Engineer: This site on a Coprococcus histidine kinase mixes greasy helical surfaces with charged side chains. How does a minibinder cover the first while accommodating the second?

The target: MTCNITDLFYYFTEAICDLLKINLSVVAGFVYSKITEAQKDQKELVVQVASRDLKSRMPEYELIRIIGILIDNALESTAPFGTAYLYLDSRQNQIEIKTRNKGSVKTNEFRQNMFSPGYTTKTGDRHGHGYGLYNLKKLTDKYNGKIYLDTVNTDQGDYIQFDVIV

The starting binder: NKEAIKVIKKYRPKFIALIKKILEVQKGLYDAIIENNDDDDEEAIEALAGSKEVKSLNAEISSKESALEKLEKKFKKELQKVLSQ

The predicted pose of the binder on its target:
Amino acid sequence: MTCNITDLFYYFTEAICDLLKINLSVVAGFVYSKITEAQKDQKELVVQVASRDLKSRMPEYELIRIIGILIDNALESTAPFGTAYLYLDSRQNQIEIKTRNKGSVKTNEFRQNMFSPGYTTKTGDRHGHGYGLYNLKKLTDKYNGKIYLDTVNTDQGDYIQFDVIV
Amino acid sequence: NKEAIKVIKKYRPKFIALIKKILEVQKGLYDAIIENNDDDDEEAIEALAGSKEVKSLNAEISSKESALEKLEKKFKKELQKVLSQ
Repeated sequence: MTCNITDLFYYFTEAICDLLKINLSVVAGFVYSKITEAQKDQKELVVQVASRDLKSRMPEYELIRIIGILIDNALESTAPFGTAYLYLDSRQNQIEIKTRNKGSVKTNEFRQNMFSPGYTTKTGDRHGHGYGLYNLKKLTDKYNGKIYLDTVNTDQGDYIQFDVIV
Repeated sequence: NKEAIKVIKKYRPKFIALIKKILEVQKGLYDAIIENNDDDDEEAIEALAGSKEVKSLNAEISSKESALEKLEKKFKKELQKVLSQ
């Protein structure tokens, strides 16, 4: 039985320990860099990993693009001292990547245009704004994946949730 | 149990430090393979995945994971000793 590292979570609940469940080393390193980046912006990225056997037909370098688009989207929509969430799971040779940030899906116009190149509802001065969700859709479609967008009502308010299965 | 709590407090910083070191090497692996490449250059990415630098980083990760397993065994042995008195 090789249940050695996972047993640490019973005794030590620090969030950094959940990153050890990521069996894809390049992905683990990338997610860790995003946690550090968020901290520099006075934001928190909370990561939960529900599987120690993350598998997809998508290669790691494309998985990182999808994960990065979703994390950046969630963090850009999160105020300083706020929290964004990343959830990783895997079933049936697919990875589920879920993010949450404060907000709600407001309009049918947003749903109809959110994947259009250049579309954004953000008012920042950042270059390249509005192509992330377009690229997310392209990459997800390449592997016959699914994208779900929902508003999640919680005790702490409404969250926008992206749920990508590839 | 006060003695079990002491063992947990003794080992917590050791585990956290080693885990951070593993994650820092994994970040280095991401930097070496992904940050240095165009998204469309699949052949370059695969060639870098076989490079001496990447092999060295993977060996370092494996070594630190082995160290983590040894630390876990030592922790469990000390904890069991305290719990079995």

Analyst: Its first helix lies along the site, with the other two helices adding contacts. Every structure and binding effect here comes from computation, not experiment. Each candidate is made from the best design so far, the parent, and compared with it.

Engineer: Take L to D at position 29, F to Y at 75 and L to Y at 79. Binder L29 touches target S25 and V26; the other two meet target Y11, with F75 also reaching F12.

Analyst: This underperforms badly in silico, with no reliable binding mode. Each mutation adds polarity to a nonpolar contact, and burying aspartate may be especially costly, but their effects can't be separated.

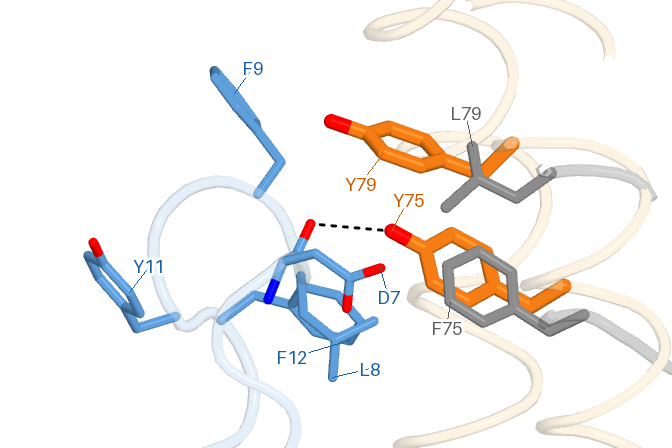
F to Y at 75 and L to Y at 79 near target Y11 and F12, with old side chains gray, new ones orange and target residues blue. Here and below, any dashes link polar atoms that lie close in one sampled model; some don't hold up in repeat predictions, and the text doesn't count them.

Engineer: What about F to L at position 15, E to S at 72 and L to I at 79? The originals touch target L8 and F12, N4 and L8, and Y11, respectively.

Analyst: Predicted affinity holds steady, so the parent stays. Binder L15 and I79 keep the same partners, suggesting other hydrophobic shapes fit. S72 loses target N4 but removes a negative charge near target D7, possibly an even trade.

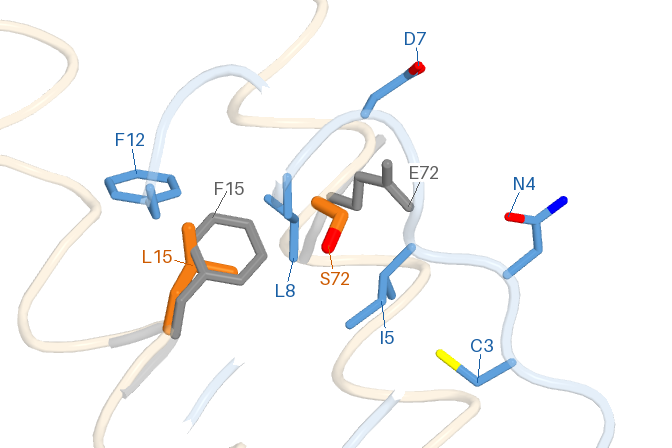
E to S at 72 and F to L at 15 near target N4, D7, L8 and F12.

Engineer: And L to Y at position 29 alone, against target S25 and V26?

Analyst: That is expected to reduce affinity sharply. The binder can't be placed with confidence, perhaps because the ring is too bulky for leucine's space.

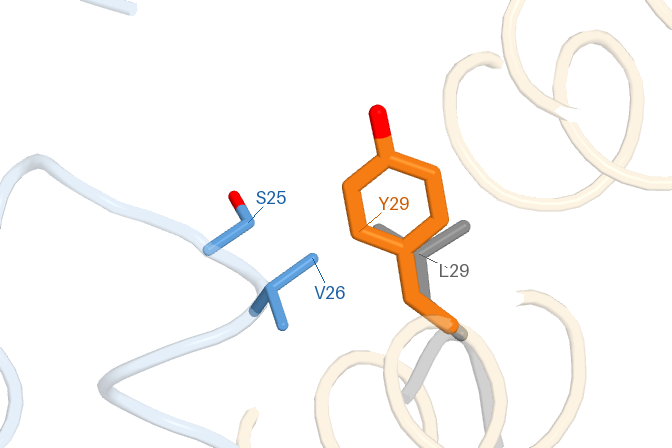
L to Y at 29 beside target S25 and V26.

Engineer: Consider K to R at position 20, Y to E at 30 and I to A at 45. On the target, K20's partner is I16, Y30's are V26, F30 and I64, and I45's is Y61.

Analyst: The candidate underperforms severely in silico and yields no dependable complex. Replacing a ring with a charge in a hydrophobic patch is a plausible cause, though the other mutations may contribute.

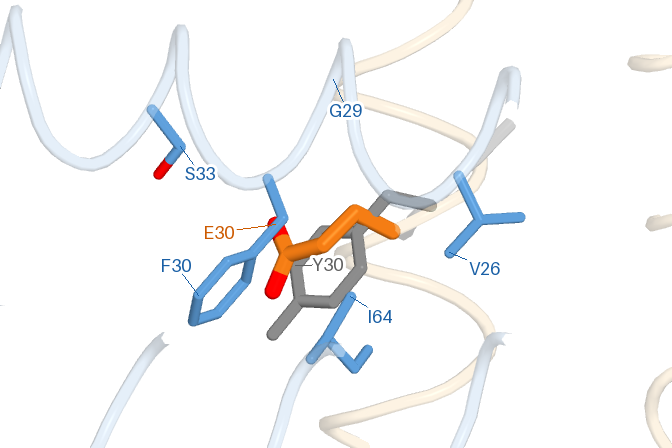
Y to E at 30 near target V26, F30 and I64.

Engineer: How about F to W at position 15, D to G at 39 and E to D at 42? Binder F15 touches target L8 and F12, loop residue D39 forms a salt bridge with target R65, and E42 hydrogen-bonds to target Y61.

Analyst: Expected affinity is greatly reduced. The binder shifts: W15 meets target T13, G39 only grazes R65, and D42 keeps the hydrogen bond. Contacts with target F9 appear, but binder R12 loses its salt bridge to target E14. The larger ring may displace the helix, while glycine may loosen the loop.

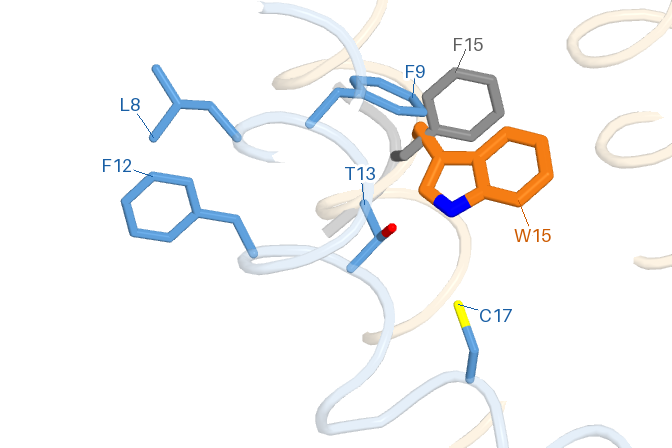
F to W at 15 among target L8, F9, F12 and T13.

Engineer: Next is Q to H at position 26, L to M at 68 and E to T at 69. Binder Q26 hydrogen-bonds to target S25, while L68 and E69 touch target I5 and N4, respectively.

Analyst: It underperforms in silico. H26 touches target S25 and A28 without the hydrogen bond, M68 moves to target C3, and T69 has no lasting partner. Binder L29 also loses target V26, so small losses may add up.

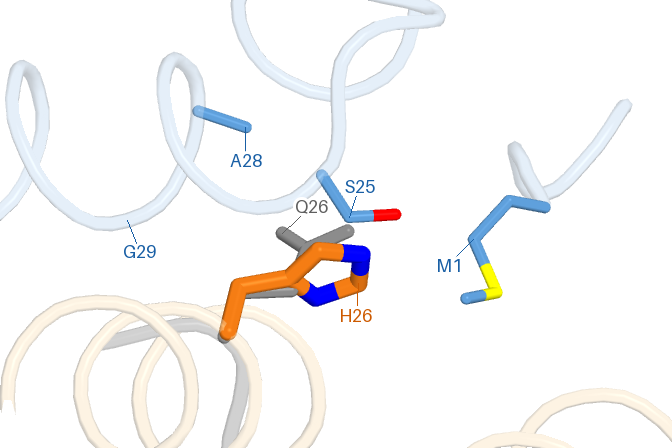
Q to H at 26 near target S25 and A28.

Engineer: What does K to L at position 27 do? The lysine lies against target G29 and S33.

Analyst: It is expected to reduce affinity. Leucine keeps only G29, and binder E24 loses its hydrogen bond to target Y32. This spot may prefer a longer side chain with a polar tip.

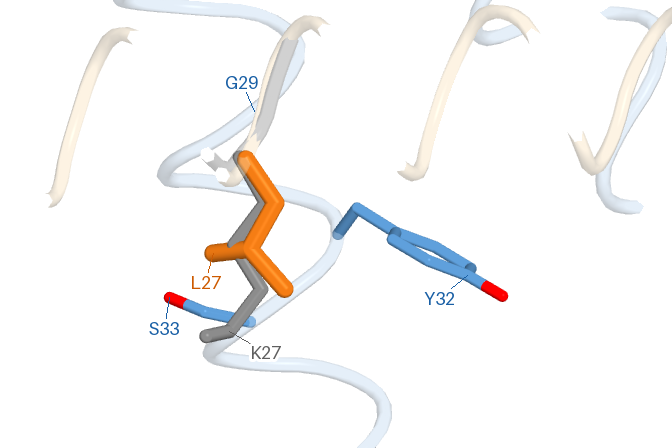
K to L at 27 near target G29, Y32 and S33.

Engineer: And I to L at position 16, which touches target E14?

Analyst: In silico it matches the parent, which stays. Leucine still reaches E14, so the branching seems unimportant.

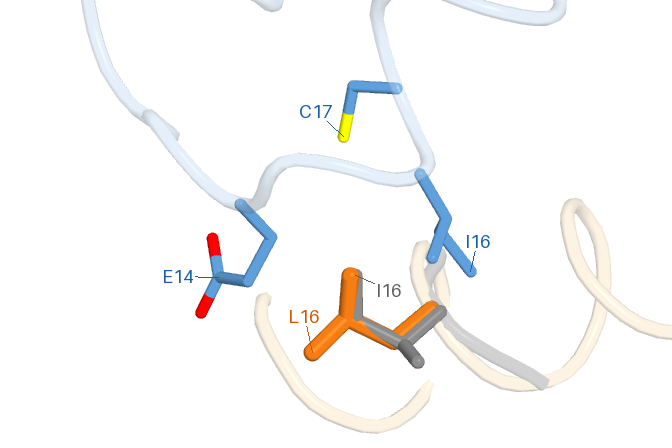
I to L at 16 beside target E14, I16 and C17.

Engineer: What of Y to F at position 30, against target V26, F30 and I64?

Analyst: Little change in affinity is expected, and tyrosine is retained. Phenylalanine keeps those partners, suggesting the ring matters more than the hydroxyl.

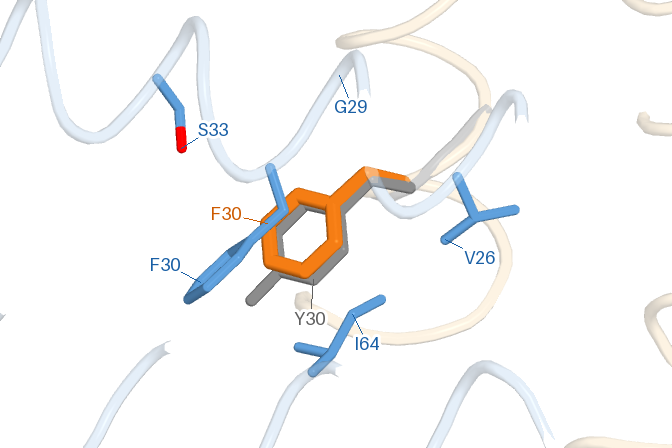
Y to F at 30 near target V26, F30 and I64.

Engineer: Suppose Y to F at position 30 comes with L to A at 29 and E to R at 69, whose original residues touch target S25 and V26, and N4, respectively.

Analyst: That underperforms by a wide margin in silico, leaving no trustworthy placement. Since the mutation at 30 is neutral alone, suspicion falls on the others. Alanine may leave a gap against V26.

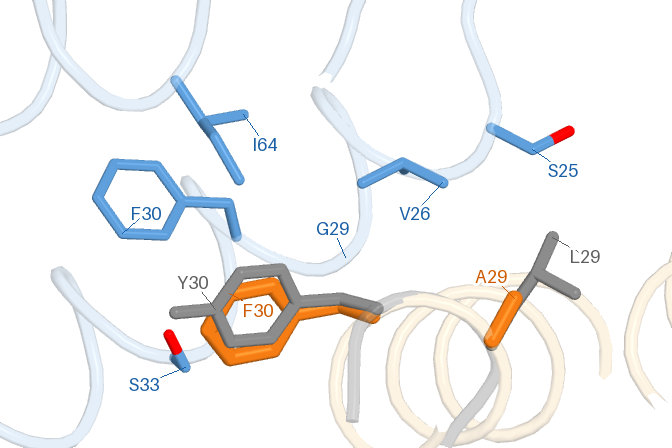
Y to F at 30 and L to A at 29 near target S25, V26 and F30.

Engineer: How does Q to K at position 26 fare, given glutamine's hydrogen bond to target S25?

Analyst: It outperforms in silico and becomes the parent. Lysine rests against S25 without the hydrogen bond, and binder I8 moves from target F12 to Y11. The bond appears dispensable, but these contacts don't explain the gain.

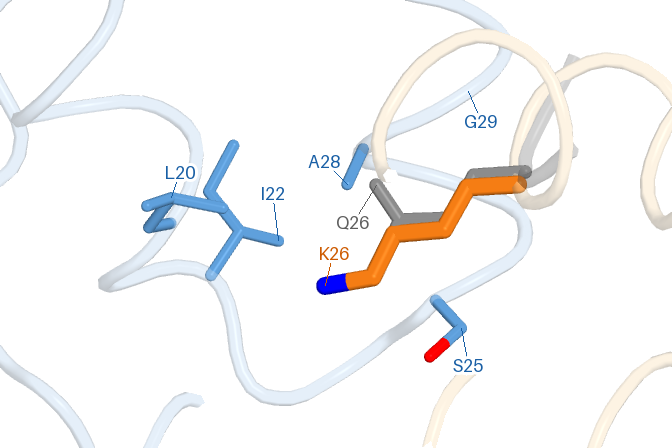
Q to K at 26 near target I22, S25 and A28.

Engineer: Now take L to Y at position 23, K to Y at 26 and I to L at 34. Binder L23 contacts target I16, L19 and Y32, K26 meets target S25, and I34 meets target Y61.

Analyst: A steep reduction in affinity is expected, and no credible arrangement emerges. Two added rings on one helix face may overcrowd the interface, though no mutation is isolated.

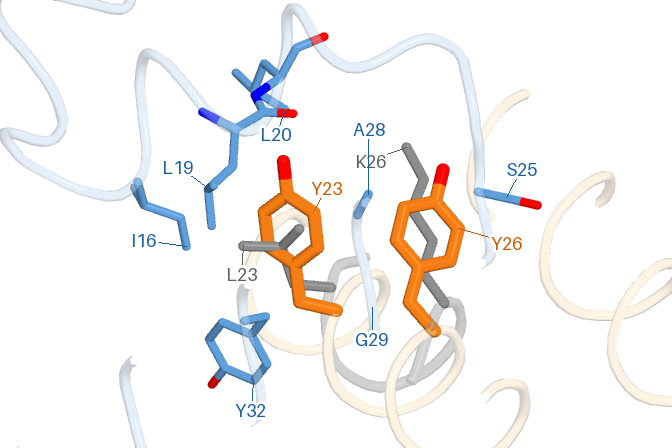
L to Y at 23 and K to Y at 26 near target I16, L19, S25 and Y32.

Engineer: What about E to G at position 24, K to E at 27 and K to A at 77? Binder E24 hydrogen-bonds to target Y32, K27 touches target G29 and S33, and K77 has no regular partner.

Analyst: The candidate ties in silico and isn't kept. G24 nearly loses Y32, while E27 reaches it and keeps G29 and S33, perhaps compensating. A77 stays out of contact. Position 27 apparently needn't be positive.

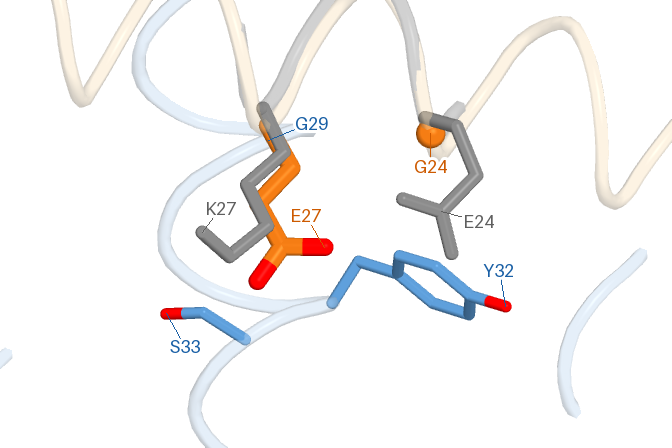
K to E at 27 and E to G at 24 near target G29, Y32 and S33.

Engineer: And L to P at position 79, which leans on target Y11?

Analyst: Predicted affinity is about level, so leucine stays. Proline gives up the contact, suggesting it contributes little. A helix breaker may be tolerable so near the chain's end.

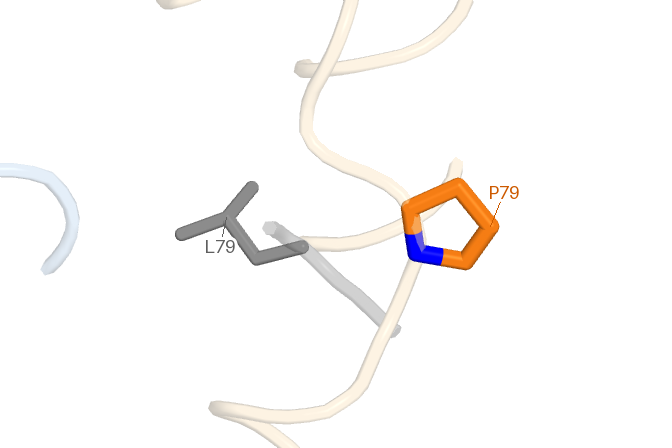
L to P at 79, with the old binder laid onto the new pose.

Engineer: Consider R to K at position 12, V to A at 54 and K to L at 64. In this parent, R12 touches target F12 and hydrogen-bonds to the backbone of target Y11. The other two, in the third helix, lack stable target contacts.

Analyst: Together they are expected to enhance affinity, and all are kept. K12 touches F12 and forms a salt bridge with target E14, as arginine does in the starting design. A54 and L64 remain off the interface, while binder I8 regains target F12 and L68 gains target C3. The restored charge pair may help, but so may changes within the binder.

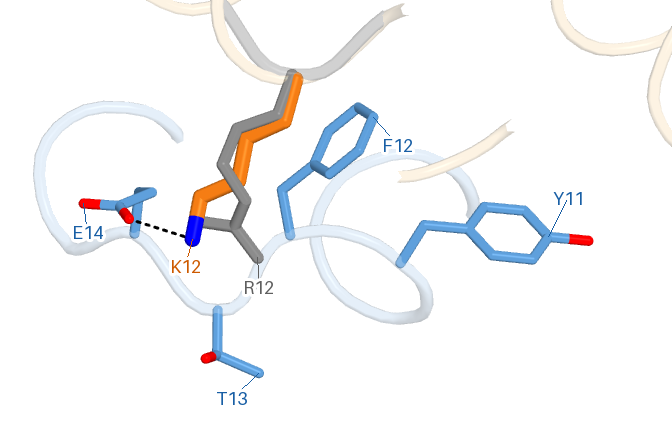
R to K at 12 near target Y11, F12 and E14.

Engineer: Which design is best overall?

Analyst: That one, which outperforms the start in silico. It carries R to K at 12, Q to K at 26, V to A at 54 and K to L at 64.

Its sequence: NKEAIKVIKKYKPKFIALIKKILEVKKGLYDAIIENNDDDDEEAIEALAGSKEAKSLNAEISSLESALEKLEKKFKKELQKVLSQ

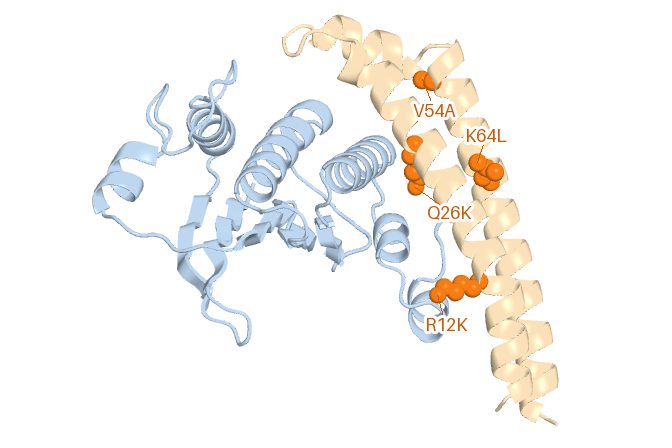
The final complex, with the target pale blue, the binder pale orange and side chains that differ from the start as orange spheres.

Engineer: So what does this target want from a binder?

Analyst: The predictions favor a closely fitted hydrophobic face on the first helix: F15 against target L8 and F12, I19 against target I16 and L20, L23 against target L19 and Y32, and L29 against target V26. Binder position 30 suits tyrosine or phenylalanine, and on the third helix F75 covers target Y11 and F12.

Around that core, they favor lysine at binder position 26 and a long polar side chain at 27. The best model also pairs binder K12, K76 and E42 with target E14, D7 and Y61, though none of those pairs is tested alone. Binder positions 16 and 79 look tolerant.

They disfavor tyrosine at 29 and leucine at 27. With less certainty, since these mutations come in groups, avoid acids at 29 or 30, alanine at 29, and bulkier aromatic residues at 15, 23 or 26.